The target is ribonuclease VapC from Actinomycetota.

Target sequence: MELRDAGARRWLLLDKSALARSGRLDPALGSPCLCAITRLEMLYSARSADAYEQLETELDVFHELSIDAETIAIARTAQRELAAQAHHRVPIPDLLIAACAQQHQAALLHLDRHYDVLARVLAFTPLRLEPRSPAVGG

Starting minibinder sequence: MFRKRLRILKEMRSSMSDEEYLEKQIKLMREFLDFYKEMKKNDPDKAEVYEEYINFLSVIISYLEIKLEEVREKQ

Folding the sequences together gives this model.
Amino acid sequence: MELRDAGARRWLLLDKSALARSGRLDPALGSPCLCAITRLEMLYSARSADAYEQLETELDVFHELSIDAETIAIARTAQRELAAQAHHRVPIPDLLIAACAQQHQAALLHLDRHYDVLARVLAFTPLRLEPRSPAVGG
Amino acid sequence: MFRKRLRILKEMRSSMSDEEYLEKQIKLMREFLDFYKEMKKNDPDKAEVYEEYINFLSVIISYLEIKLEEVREKQ
Repeated sequence: MELRDAGARRWLLLDKSALARSGRLDPALGSPCLCAITRLEMLYSARSADAYEQLETELDVFHELSIDAETIAIARTAQRELAAQAHHRVPIPDLLIAACAQQHQAALLHLDRHYDVLARVLAFTPLRLEPRSPAVGG
Repeated sequence: MFRKRLRILKEMRSSMSDEEYLEKQIKLMREFLDFYKEMKKNDPDKAEVYEEYINFLSVIISYLEIKLEEVREKQ
């Protein structure tokens, strides 16, 4: 009898909004990870070499999902489909992050309405962040 | 200040068990968190920026705590 190993937890891809607003993570949602796009977006905000190095070391704790030619192909197909639906411009970073989530069968934790649009043309599991808990400091 | 402490801890990685490294990472991240909570209190003009860092550090700590528990369960 072949049973799929359900003990392998799915990836939980965190976008920049999740990193900025989530606070504590629910382990039941999946194994946290980033893609390279989100790493670059976070590092873009650093205003000095020292700040960049510190943030880089902090981000290095997370596992990273690959961006490759398949990711780009998925993103291009999704963009074409959105254009056919007269949807304008979903930001390129969001498009690539969602394509990465589909490629790796990941859930995506976010607080950004663009992923609701992307979910119409991509097969990833969007998990929209609820308003943040008051225990942010704790 | 924190950058140097992060660098030193990373350089010492090979001299520690996974559990010890995770524990030290969590401790250091909690010190960062406490620092940014004080900065938010003392500099309301930048409160939103500090809040984002507080949330980010909370995500990191949460991840590290999950990993630490996994390491302890394998022992």

All structures and binding effects described here are predicted by computation, and none has been measured.

Q: In terms of binding, is changing the binder's Tyr63 to Ile an improvement or a regression over the starting design?

A: A large predicted improvement, and this variant becomes the current lead. On helix 3, both side chains rest against the target's Pro32, Val61 and Phe62. The tyrosine's hydrogen bond to the Val61 backbone disappears, but the binder's Lys67 now bonds there, and its Phe56 reaches target Phe62. Although some other contacts lapse, a compact hydrophobic residue may let the helix settle better on this nonpolar patch.

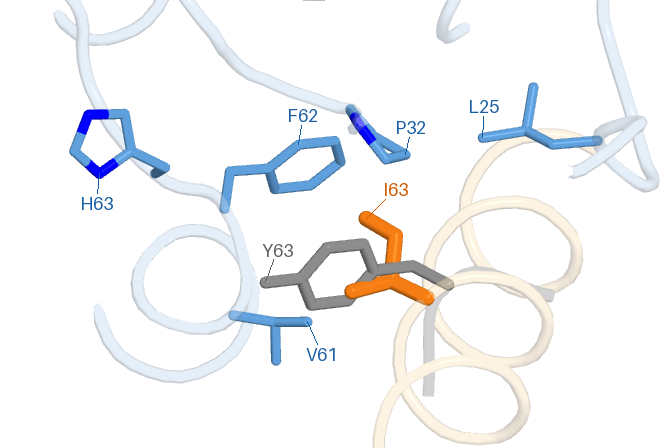
Tyr63 (gray) to Ile (orange), with target Pro32, Val61 and Phe62 among the residues in blue. Throughout, dashed lines are the polar contacts of just the one model drawn; the description keeps to bonds found in a majority of the models.

Q: How would changing Phe56 to His affect the binder's engagement with the target?

A: Predicted engagement weakens sharply, so Phe56 stays. This helix 3 ring nestles among the target's Leu19, Met42, Leu55, Glu58, Leu59 and Phe62. Histidine keeps Met42 and Leu55 and hydrogen-bonds to Glu58, but loses the rest, including a backbone hydrogen bond to Leu19. A smaller, polar ring probably fills this greasy pocket poorly.

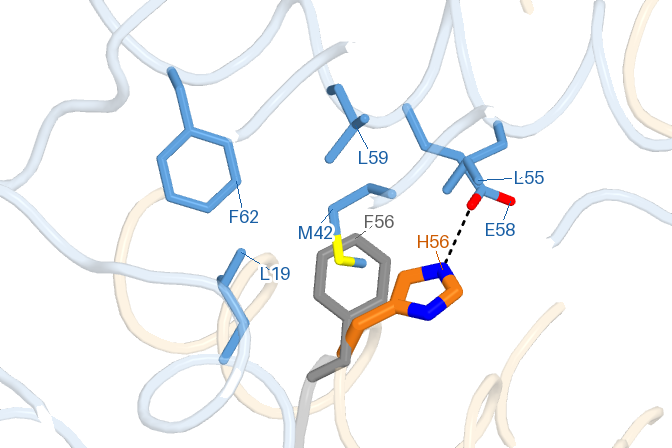
Phe56 to His, among target Leu19, Met42, Leu55, Glu58, Leu59 and Phe62.

Q: Could you help me understand how changing Glu48 to Gln affects the binder's recognition of the target?

A: Predicted recognition looks essentially the same, and the current lead stands. Removing this helix 3 charge breaks a salt bridge to target Arg21, which apparently contributes little.

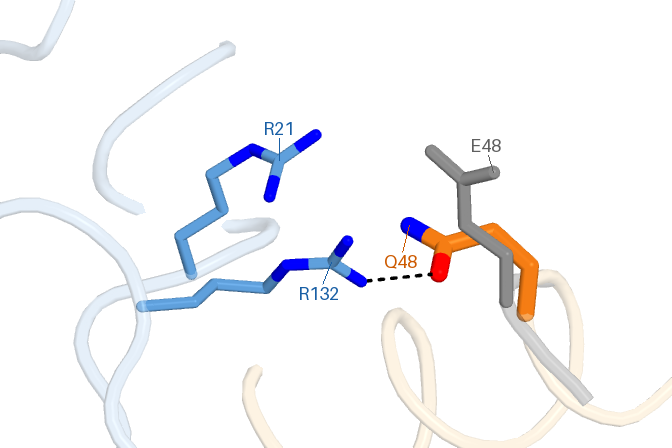
Glu48 to Gln, with target Arg21 and Arg132.

Q: Does changing the binder's Arg7 to Tyr strengthen or weaken the complex?

A: It is predicted to do neither, so Arg7 remains. The arginine pairs with target Glu53 from helix 1, whereas tyrosine finds no lasting partner. Surface salt bridges often add little because water competes for both charges, and that may apply here.

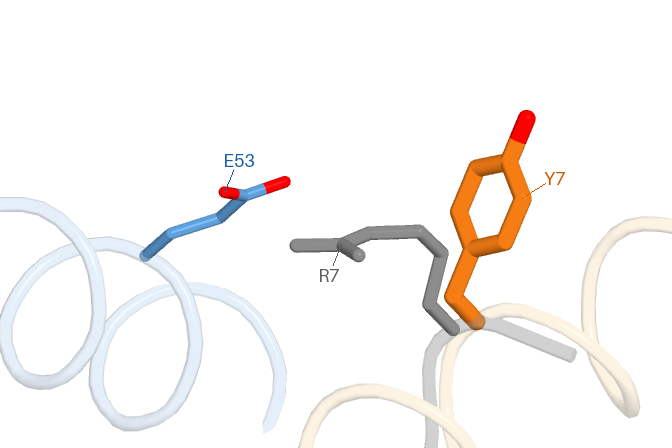
Arg7 to Tyr, with target Glu53.

Q: Is changing the binder's Glu65 to Leu an improvement or a regression over the current lead?

A: Neither; computed binding is on par, and the change is dropped. Leucine gives up a salt bridge from helix 3 to target Arg24 and makes no stable contact in its place.

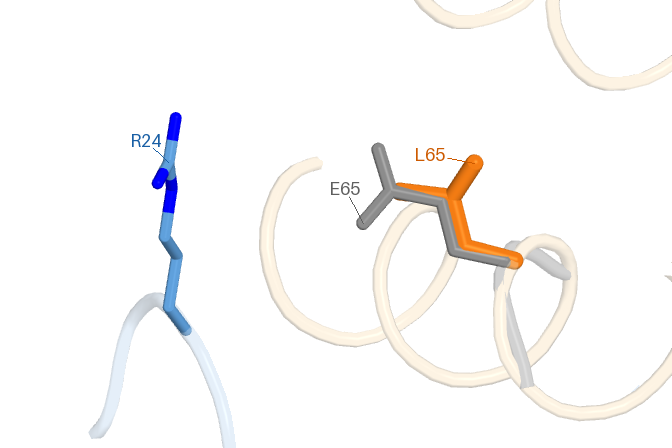
Glu65 to Leu, with target Arg24.

Q: How would changing both Tyr53 to Arg and Val59 to Ile alter the binder's engagement?

A: Modelled engagement strengthens, and both helix 3 changes join the current lead. Tyr53 hydrogen-bonds to the target's Gln54 and Glu58, while arginine forms a salt bridge with Glu58. Val59 touches target Leu25 and Phe62, and the larger isoleucine also reaches Leu14, Leu19 and Gly23. The binder's Phe56 and Ser62 lose hydrogen bonds to the target backbone. Charge pairing, fuller hydrophobic packing or both may outweigh those losses, but this round cannot separate them.

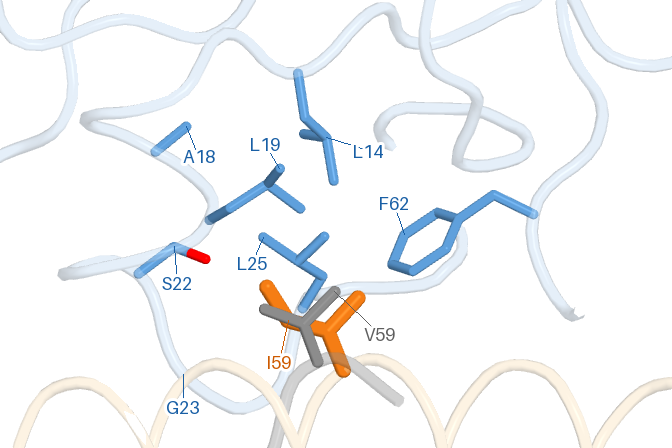
Val59 to Ile, among target Leu14, Leu19, Gly23, Leu25 and Phe62.

Q: What does changing the binder's Glu65 to Asp do to recognition?

A: Recognition is expected to stay much the same, so Glu65 is retained. Aspartate keeps the charge but, perhaps being too short, loses the bridge to target Arg24. As with leucine, that loss seems harmless.

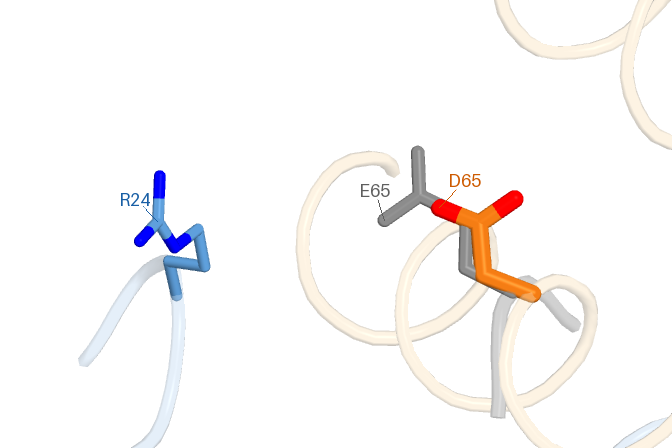
Glu65 to Asp, with target Arg24.

Q: Does changing the binder's Glu52 to Asp strengthen or weaken the complex?

A: Neither, by the prediction, and the current lead is unchanged. Both acids lie against target Ala20 from helix 3. Aspartate adds a salt bridge to target Arg132 without evident benefit.

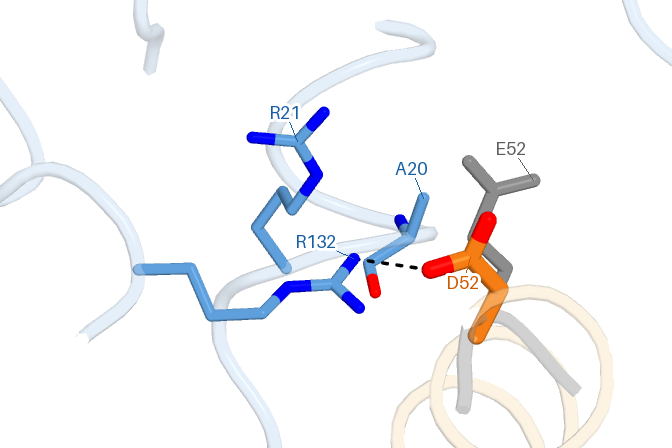
Glu52 to Asp, with target Ala20, Arg21 and Arg132.

Q: For binding, is changing the binder's Phe32 to Asp an improvement or a regression?

A: A predicted improvement, and Asp32 is carried forward. On helix 2, phenylalanine only grazes the target's Gln54 and Glu58, and aspartate has no persistent contact. Meanwhile the binder's Phe2 meets target Gln54, and its Arg3 trades a salt bridge with Asp50 for contact with Ala51 and a hydrogen bond to Gln54. The gain may be indirect, since the contacts at position 32 do not explain it.

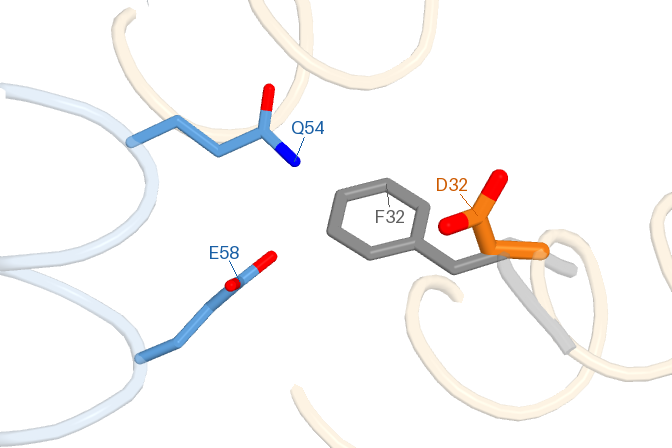
Phe32 to Asp, with target Gln54 and Glu58.

Q: How would changing Ile60 to Arg affect the binder's engagement?

A: Computed engagement is far weaker, so Ile60 stays. From helix 3, either residue touches the target's Glu58, Val61 and Phe62, but with arginine the binder's Phe2 and Arg3 lose contacts. No salt bridge to Glu58 appears, so a likely cost is confining a long, charged side chain against nonpolar ones.

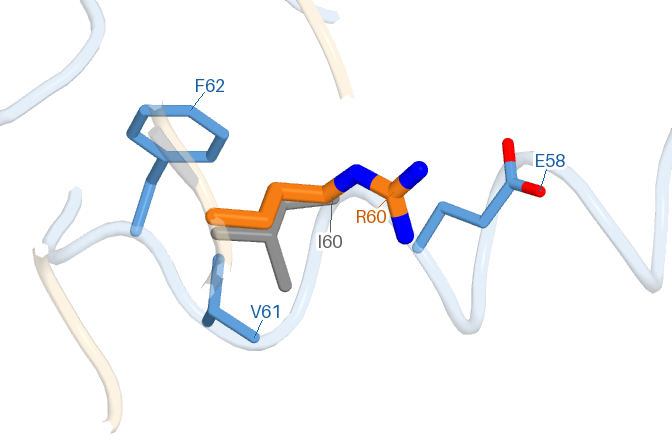
Ile60 to Arg, with target Glu58, Val61 and Phe62.

Q: I wonder how changing Gln25 to Asn together with Leu64 to Tyr affects the binder's recognition of the target.

A: Predicted recognition suffers badly, and neither change is kept. Gln25, on helix 2, brushes target Val61, while asparagine has no regular contact. On helix 3, both Leu64 and tyrosine meet that same valine. Elsewhere, the binder's Arg3 and Leu6 lose contacts as its Lys10, Ile59 and Ile66 gain some. The bulkier ring might disturb the fit, but the contacts give no clear cause and neither change can be blamed alone.

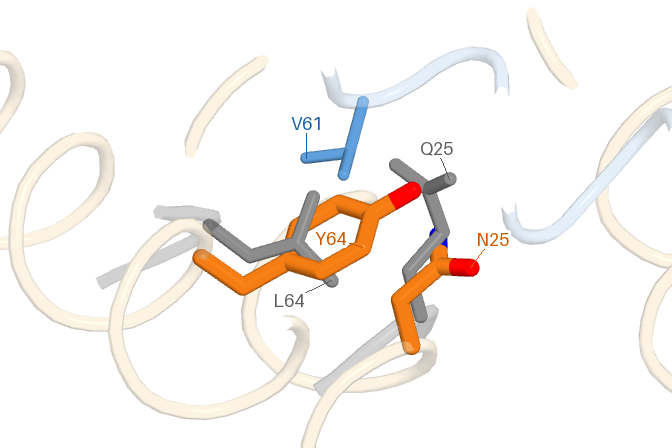
Leu64 to Tyr and Gln25 to Asn, with target Val61.

Q: Does changing the binder's Arg3 to Ala strengthen or weaken the complex?

A: The modelled complex is about as strong, and Arg3 stays. Alanine still touches target Gln54 from helix 1, but loses the hydrogen bond to it and the contacts with Asp50 and Ala51. This suggests that Arg3's new contacts are not the main reason for the gain with Asp32.

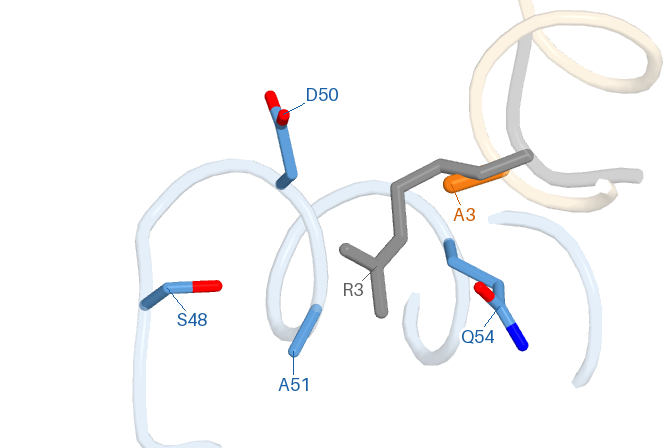
Arg3 to Ala, with target Ser48, Asp50, Ala51 and Gln54.

Q: Is changing the binder's Ser58 to Gln an improvement or a regression?

A: Neither; it is predicted to perform on par and is set aside. Serine, on helix 3, skims the target loop at Gly23 and Arg24. Glutamine makes fuller contact with Gly23, which probably offers too little surface to matter.

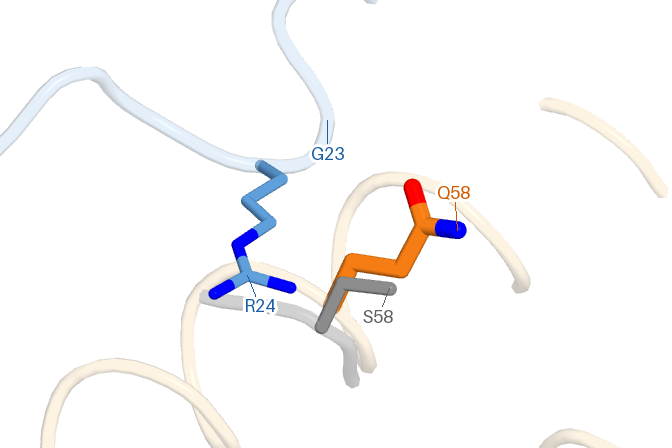
Ser58 to Gln, with target Gly23 and Arg24.

Q: How would changing Glu52 to Lys and Ser62 to Gly alter the binder's engagement?

A: Predicted engagement is unchanged, and the current lead holds. Binder position 52 touches target Ala20 with either charge, and position 62 remains at the fringe of target Arg24. Neither helix 3 site seems demanding, though opposing effects could cancel in this round.

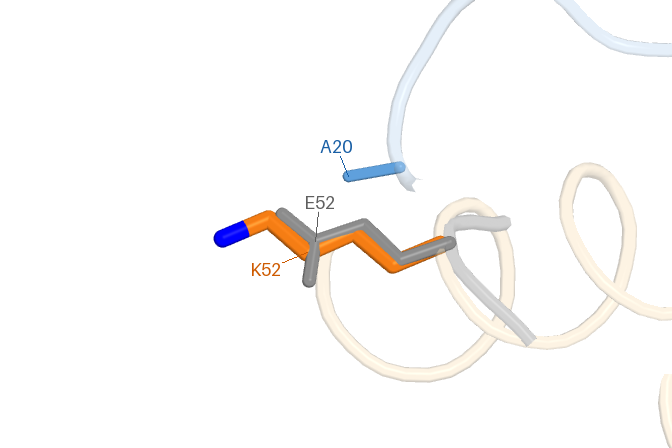
Glu52 to Lys, with target Ala20.

Q: Can you explain how changing the binder's Phe2 to Tyr affects recognition?

A: Computed recognition is essentially the same, so Phe2 remains. On helix 1, tyrosine keeps the contact with target Gln54 and adds a hydrogen bond to Glu58. The binder's Lys10 loses its hydrogen bond to target Thr57, possibly offsetting the gain.

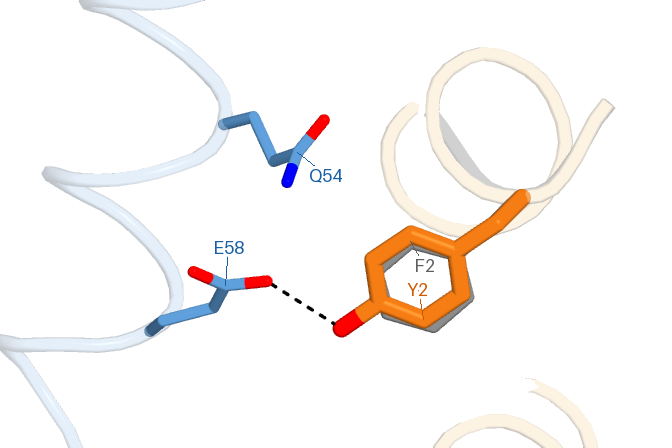
Phe2 to Tyr, with target Gln54 and Glu58.

Q: Does changing the binder's Asn55 to Lys strengthen or weaken the complex?

A: It is expected to do neither and is not adopted. Both side chains extend from helix 3 along the target's Ala20, Arg21 and Gly23. Only asparagine hydrogen-bonds to the Ala20 backbone, so that bond appears dispensable.

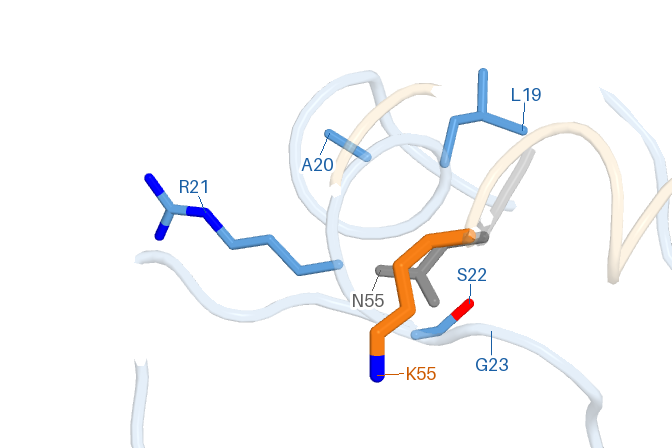
Asn55 to Lys, beside the target stretch from Leu19 to Gly23.

Q: Is changing the binder's Phe56 to Pro and Ile60 to Leu an improvement or a regression?

A: A large predicted regression, and both are discarded. Proline all but vacates the phenylalanine's pocket, only glancing off target Leu19. Leucine keeps target Phe62 but loses Glu58 and Val61, and the binder shifts position. Proline may also distort helix 3. The result fits the earlier one with histidine, although the leucine's share is unknown.

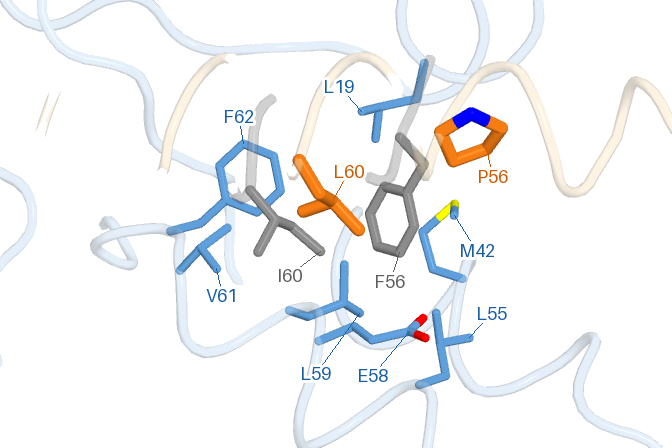
Phe56 to Pro and Ile60 to Leu, with target Leu19, Met42, Leu55, Glu58, Leu59, Val61 and Phe62.

Q: How would changing Glu51 to Tyr affect the binder's engagement?

A: Modelled engagement stays level, so Glu51 is kept. This helix 3 glutamate scarcely reaches target Ala20, while tyrosine leans on target Arg132. The binder's Glu48 and Ser62 also gain polar links to target Arg21 and Arg24, respectively, but these peripheral contacts seem to add little.

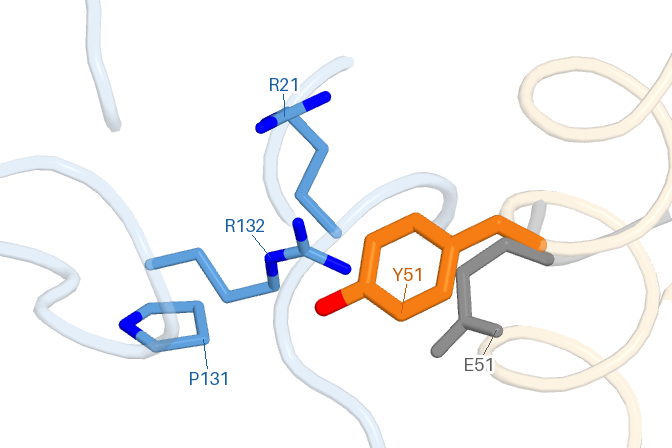
Glu51 to Tyr, with target Arg21, Pro131 and Arg132.

The best design overall combines Tyr63 to Ile, Tyr53 to Arg, Val59 to Ile and Phe32 to Asp. It is predicted to bind far better than the starting design, with a confidently modelled interface.

Final sequence: MFRKRLRILKEMRSSMSDEEYLEKQIKLMREDLDFYKEMKKNDPDKAEVYEERINFLSIIISILEIKLEEVREKQ

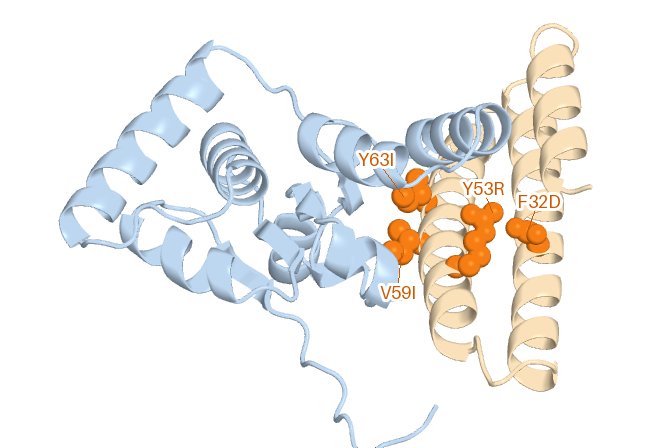
The final complex, with the target pale blue, the binder pale orange and the changed side chains as orange spheres.

The predictions favor a binder that lays a hydrophobic face of helix 3 across the target's Leu19, Met42, Leu55, Leu59, Val61 and Phe62. On the binder, they favor phenylalanine at 56 and branched, nonpolar isoleucine at 60 and 63. Isoleucine at 59 and arginine at 53, the latter facing target Glu58, are supported as a pair. Aspartate is preferred to phenylalanine at 32 for unclear reasons, and Leu64 and Gln25 are safest left in place.

The changes to avoid are a polar ring or, probably, proline at binder position 56, arginine at 60, and a return to bulky tyrosine at 63. Individual salt bridges and hydrogen bonds around the rim come and go with little predicted effect, so the fit of the nonpolar center deserves attention first.